Engineer: A tryptophan beside a pair of cysteines marks the site on our target, a TlpA disulfide reductase family protein from Desulfosarcina.

The target sequence is: MQRVEKQIRAACLCLTIGMGLLLYPLSGRQAAWAASSRIETMSMDELNRLMGGGQGMYLMFFTASWCGHCKTMLPTLNRLYQHFHQSGLHFVAISIDAGGPQAMQRVLSDHRVDFPVYWVGESAVDALRLIGIPMIFLIKKDHRVEKIPGTCSYTFLEAKIQDLIK

The starting minibinder, 70 residues long, is: MTQYEKNAEIFARLFPRFAEENKDDPDVDFDDFAAYAKDQDPDFSVDEIELKNQLELLFYRSLYRWRAAQ

Predicted starting complex, target first:
Amino acid sequence: MQRVEKQIRAACLCLTIGMGLLLYPLSGRQAAWAASSRIETMSMDELNRLMGGGQGMYLMFFTASWCGHCKTMLPTLNRLYQHFHQSGLHFVAISIDAGGPQAMQRVLSDHRVDFPVYWVGESAVDALRLIGIPMIFLIKKDHRVEKIPGTCSYTFLEAKIQDLIK
Amino acid sequence: MTQYEKNAEIFARLFPRFAEENKDDPDVDFDDFAAYAKDQDPDFSVDEIELKNQLELLFYRSLYRWRAAQ
């Protein structure tokens, strides 16, 4: 109880102190990044529409705040996003955190993620039968899904993306 | 029996006691459980990344549900 309350208070204090510190020494890009790190809720119905009836190709990254290997992949995914987002491939992160969208806020304050992050929660685990994370779904134009479990290198994902967009 | 199946059986046996013994520690994590499980049963292994990722998901889902039921 006290540690959860302390973490909530620390998060609020970090946001207040961070805004002050960020505004003084930081560019407007840092302030915009902090504002854009808000995690929106996405329903399982919305996720299913993106997977089955959405427009275009997706890289969906399933993650959670407790997932250490997911965090280590974020720099790789952000580099791939910077390289490929103009090629018609949409990047999204899907949080499966049981506790809600706030769980990923600290991860996003510590890691630069320039693509959208949504919270779906554990309903995604059940509906998509996720047996582990990190997990990447590559969603093709014909809506077929290639599942890439675990951690992988920039070079491996780059090759997969190049094949996907051709 | 695969290592995943061994781990799942060990998890089912050890997780309830681990959760009860750590009920007042909000910072307990999967590494704490893995160390506990390896100490209690040498057949437990998450040396391979995929085994770790699979059991880690099971752990955090189970821990959340266990705490919610308290």

How do they meet?

Analyst: All structures and outcomes here are computed predictions, so real binding may differ. The binder uses its third helix. Its Glu56, Leu57 and Tyr60 gather around that tryptophan, target Trp66. Binder Asn53, Gln54 and Leu57 lie along the target loop from Ile131 to Ile133, while Arg61 meets a target helix and Tyr64 rests on target Ala98.

Engineer: The first candidate is R61I. Binder Arg61 lies against target Glu122 and Val125 and forms salt bridges with Glu122 and Asp126. What does isoleucine do?

Analyst: Predicted binding is reduced. Ile61 keeps only the Val125 contact, and the likely cost is the loss of a positive charge beside two acidic residues.

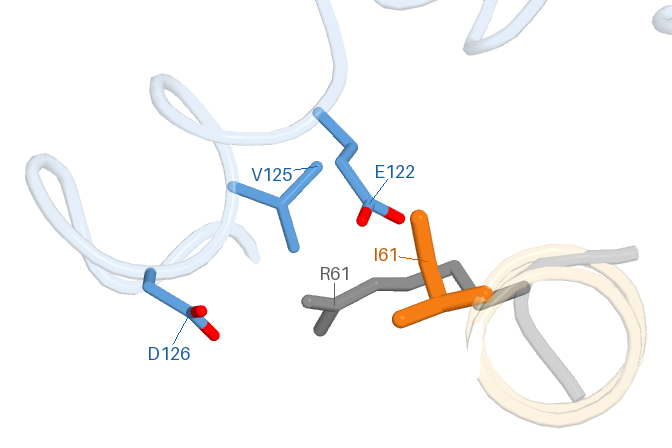
R61I with target Glu122, Val125 and Asp126, showing the old side chain in gray, the new in orange and target residues in blue. Dashes in these pictures mark polar contacts in a single prediction; only those that persist from model to model count as bonds in the text.

Engineer: What about E50A? Glu50, on the binder's third helix, just grazes target Pro149 and Thr151.

Analyst: Predicted binding is unchanged. Ala50 makes no lasting contact, suggesting that the glutamate contributes little. The starting design remains the running best.

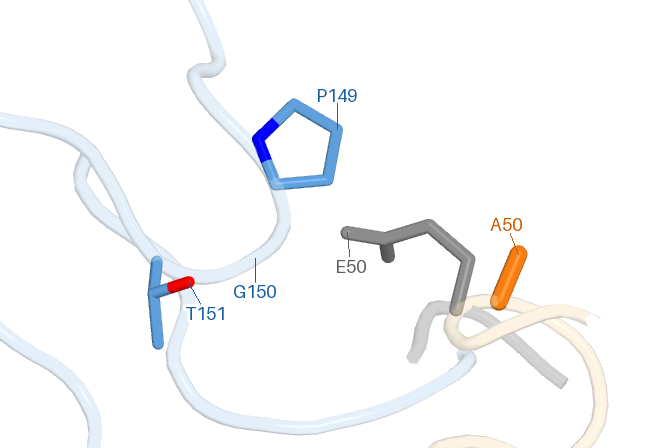
E50A near target Pro149, Gly150 and Thr151.

Engineer: P16L replaces a proline in the binder's first helix, away from the target. Does it matter?

Analyst: The candidate scores about the same and is set aside. Leucine generally suits a helix better, but Leu16 is also out of the target's reach.

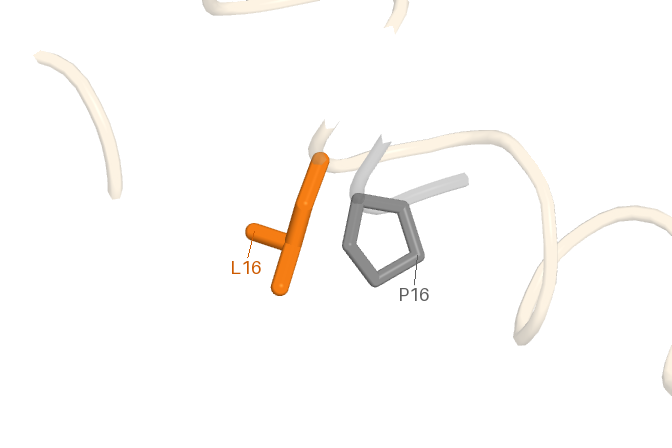
P16L, with no target residue close enough to draw.

Engineer: And Y60F, where the binder's tyrosine leans on target Trp66?

Analyst: Expected binding holds level, so tyrosine stays. Phe60 meets Trp66 too, which suggests the hydroxyl is dispensable.

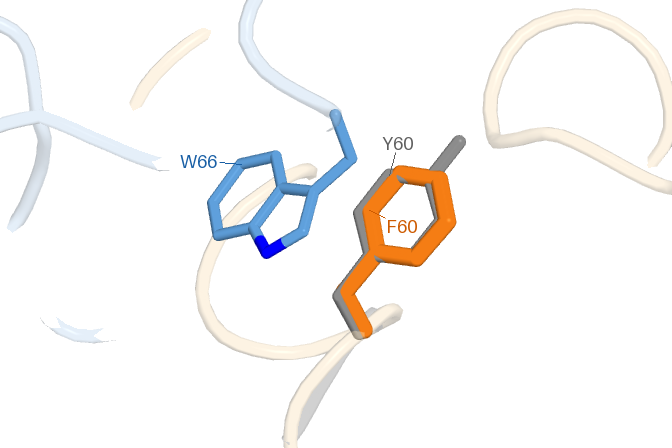
Y60F beside target Trp66.

Engineer: E50M returns to the binder glutamate that brushes target Pro149 and Thr151. How does methionine fare?

Analyst: Predicted binding is improved, and this becomes the running best. Met50 settles against Pro149, although binder Leu57 loses contact with target Ile131. Since removing the charge with alanine makes no difference, the gain probably comes from a nonpolar side chain long enough to reach the proline ring.

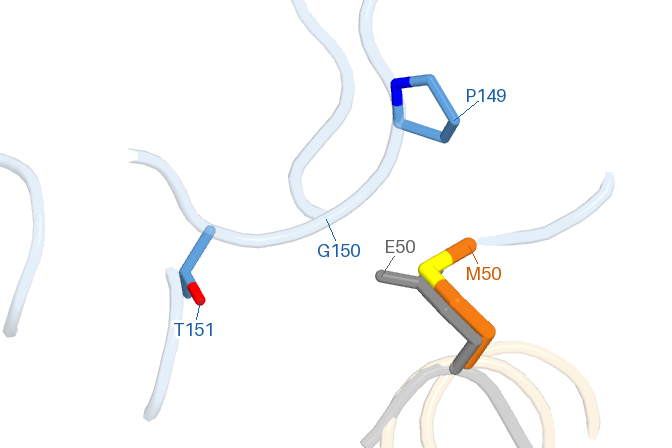
E50M near target Pro149, Gly150 and Thr151.

Engineer: Binder Leu57 now touches target Trp66, Val125 and Gly132. What happens with L57V?

Analyst: This is expected to be a much weaker binder, so leucine stays. Val57 keeps those partners and adds target Ile96, so the contacts don't explain the drop. The shorter side chain may fit less well in this particular design.

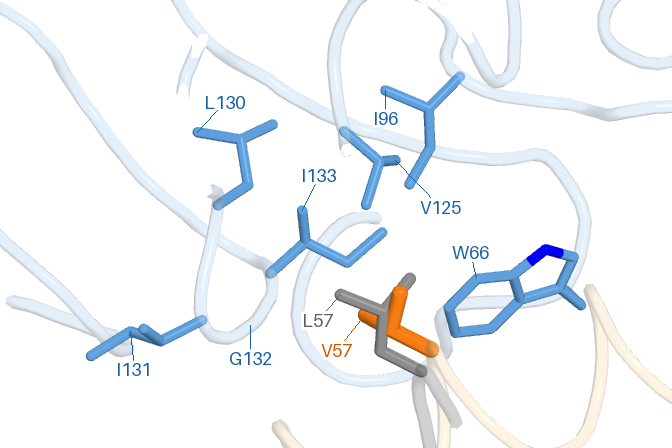
L57V among target Trp66, Ile96, Val125 and the loop from Leu130 to Ile133.

Engineer: K52Y changes a lysine on the binder's third helix that has no stable target contact. What follows?

Analyst: Predicted binding is stronger, and Tyr52 joins Met50 in the running best. The tyrosine lies against target His69. Binder Asn53 also gains a hydrogen bond to His69, binder Ile49 meets target Thr151, and Leu57 regains target Ile131. The ring plausibly gives the histidine a broad surface to rest on and helps seat the helix.

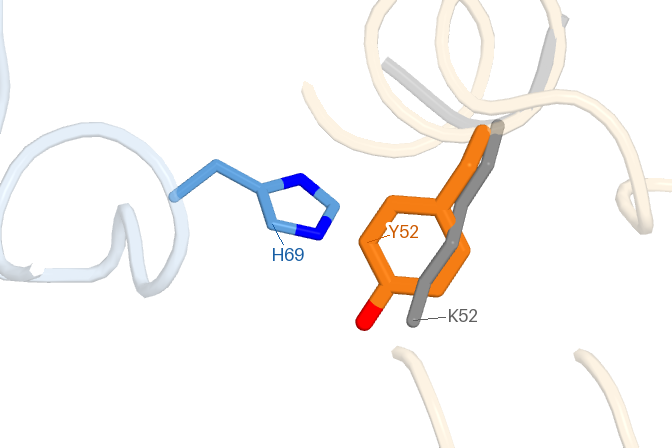
K52Y beside target His69.

Engineer: How about D27W, at a binder loop aspartate with no regular partner on the target?

Analyst: Predicted binding is unchanged, and the change is dropped. Despite its size, Trp27 finds no lasting contact.

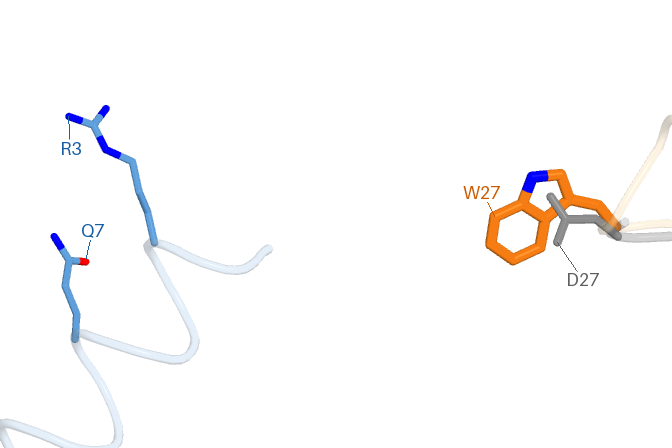
D27W with target Arg3 and Gln7.

Engineer: Asp29, in the same loop, also lacks a steady contact. What does D29S do?

Analyst: It scores level with the running best and isn't kept. Ser29 doesn't engage the target either, so this charge seems unimportant.

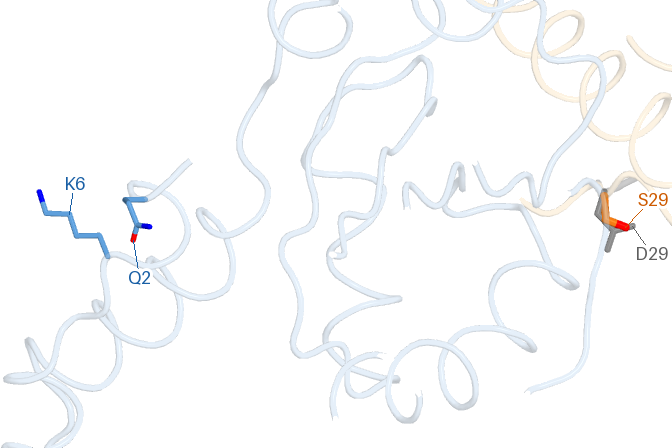
D29S with target Gln2 and Lys6.

Engineer: E56L changes the binder glutamate lying against target Trp66. What is the prediction?

Analyst: It is predicted to impair binding, so Glu56 stays. Leu56 still touches Trp66, but binder Gln54 loses target Ile131. Leucine may shift how the helix sits, or this spot may prefer a side chain with a polar tip.

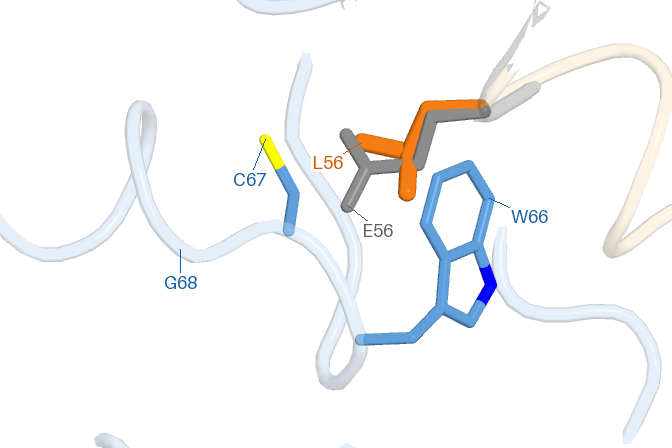
E56L with target Trp66, Cys67 and Gly68.

Engineer: R61D puts aspartate in place of the binder arginine that touches target Val125 and pairs with Glu122 and Asp126. How does it compare?

Analyst: It is far inferior by the score. Asp61 only skims Glu122, and a new salt bridge from binder Arg65 to target Asp126 doesn't make up the loss. Isoleucine removes the attraction to this acidic patch, and aspartate probably adds repulsion. Arg61 stays.

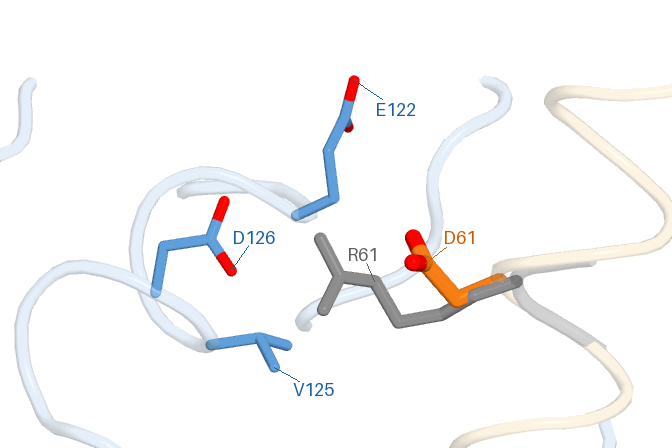
R61D with target Glu122, Val125 and Asp126.

Engineer: And D25E, at a binder loop position with no settled target contact?

Analyst: Expected binding is about the same, so aspartate remains. Glu25 carries the same charge farther out and still finds no partner.

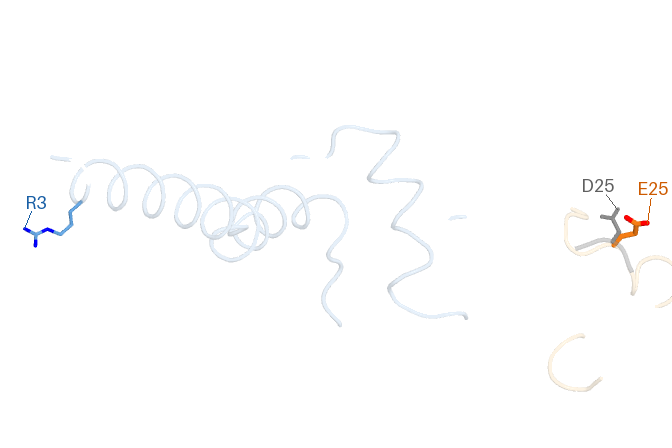
D25E with target Arg3.

Engineer: Binder Tyr64, late in the third helix, now covers target Ala98 and Gly99. What about Y64F?

Analyst: Predicted binding is unchanged, and Tyr64 is retained. Phe64 covers the same small loop residues, so the ring appears sufficient.

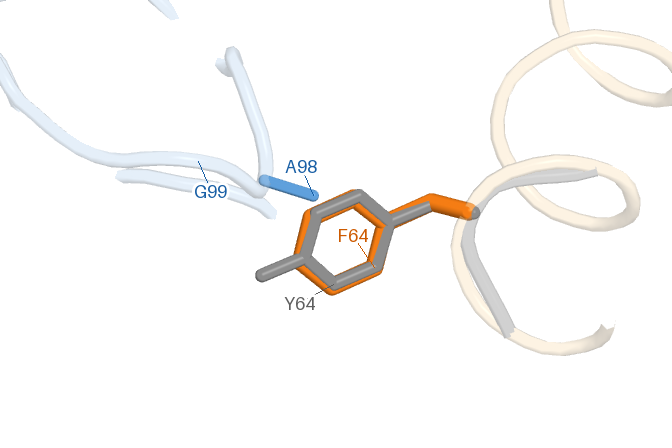
Y64F beside target Ala98 and Gly99.

Engineer: L57T replaces the binder leucine that currently touches target Trp66, Val125, Ile131 and Gly132. How does threonine do?

Analyst: It roughly ties with the running best, which keeps leucine. Thr57 holds Trp66 and Gly132, gives up Val125 and Ile131, and hydrogen bonds to the backbone of target Ile133. Binder Tyr4 also reaches target Ile131, and binder Glu56 hydrogen bonds to the backbone of target Gly68. These gains may offset the lost packing. Valine has nearly the same shape yet fares much worse, so the hydroxyl may matter, but the valine candidate also lacks Tyr52, which clouds the comparison.

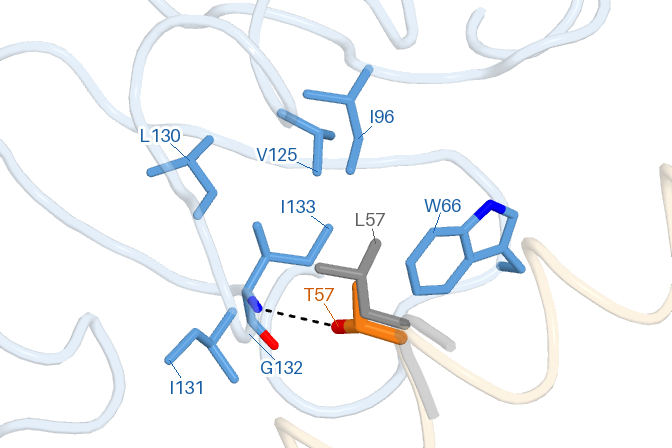
L57T among target Trp66, Ile96, Val125 and the loop from Leu130 to Ile133.

Engineer: Y60W enlarges the binder ring that rests on target Trp66. What comes of that?

Analyst: Predicted binding holds steady, and Tyr60 stays. Trp60 keeps the same contact, so all three aromatic side chains seem to serve.

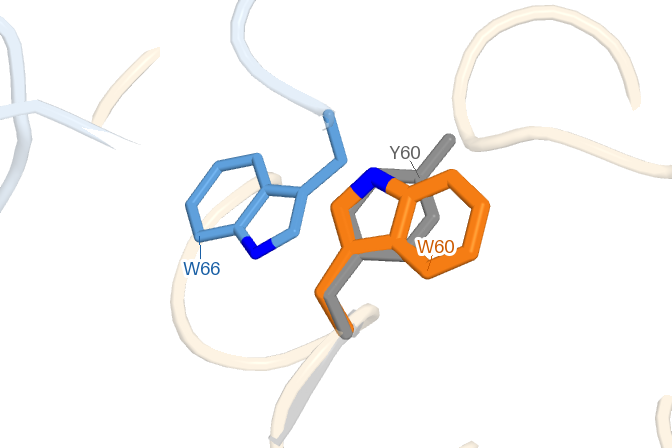
Y60W beside target Trp66.

Engineer: D31K reverses a charge in the binder's second helix, where Asp31 has no persistent target contact. What is the effect?

Analyst: The score hardly moves, and the change isn't adopted. Lys31 also stays out of the interface.

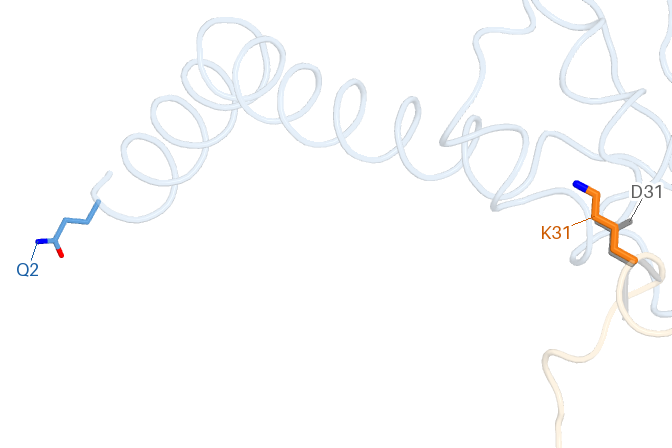
D31K with target Gln2.

Engineer: And D31A, trimming that same unengaged aspartate?

Analyst: Predicted binding is again unchanged, leaving Asp31 in place. Ala31 has no stable contact, which probably explains why negative, positive and neutral residues score alike here.

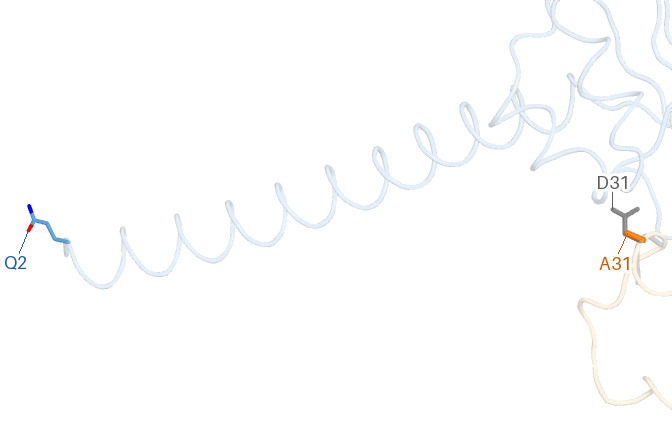
D31A with target Gln2.

Engineer: V28I lengthens a binder loop valine that has no firm contact with the target. How does it rank?

Analyst: It is on a par with the running best and isn't carried forward. The extra carbon brings Ile28 no lasting contact.

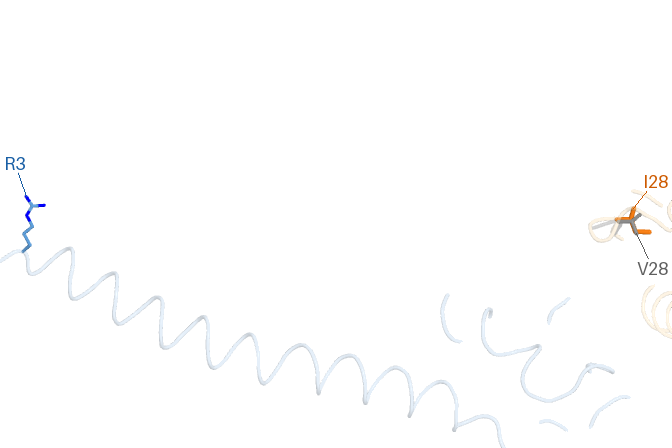
V28I with target Arg3.

Engineer: What about V28E, putting a charge at that same noncontacting position?

Analyst: Expected binding stays level, so Val28 remains. Glu28 forms no steady interaction, even with target Arg3 in the vicinity.

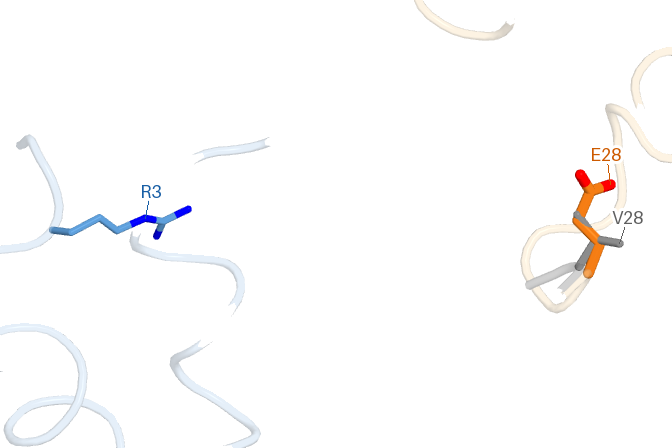
V28E with target Arg3.

Engineer: Which design comes out best overall?

Analyst: The one carrying E50M and K52Y: MTQYEKNAEIFARLFPRFAEENKDDPDVDFDDFAAYAKDQDPDFSVDEIMLYNQLELLFYRSLYRWRAAQ

It is expected to be a much stronger binder than the starting design, and its interface is predicted with confidence.

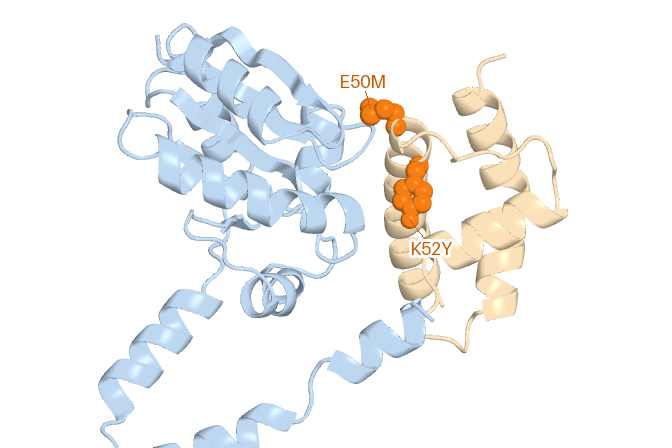
The final complex, with the target in pale blue, the binder in pale orange and the side chains from E50M and K52Y as orange spheres.

Engineer: So what does this target want from a binder?

Analyst: The predictions favor a helix whose side chains match several distinct patches. At one end, they favor a long nonpolar residue, binder Met50, against target Pro149, and an aromatic one, binder Tyr52, against target His69, which also hydrogen bonds to binder Asn53.

In the middle, target Trp66 is met by binder Glu56, Leu57 and an aromatic ring at position 60, where tyrosine, phenylalanine and tryptophan score alike. Threonine with a backbone hydrogen bond is a comparable option at binder position 57. Farther along, the predictions favor the positive charge of binder Arg61 facing target Glu122 and Asp126, and accept tyrosine or phenylalanine at binder position 64 over target Ala98 and Gly99.

The changes outside the binder's third helix offer no predicted gain. Within it, the predictions argue against leucine at 56, valine at 57, and giving up the positive charge at 61, above all for a negative one.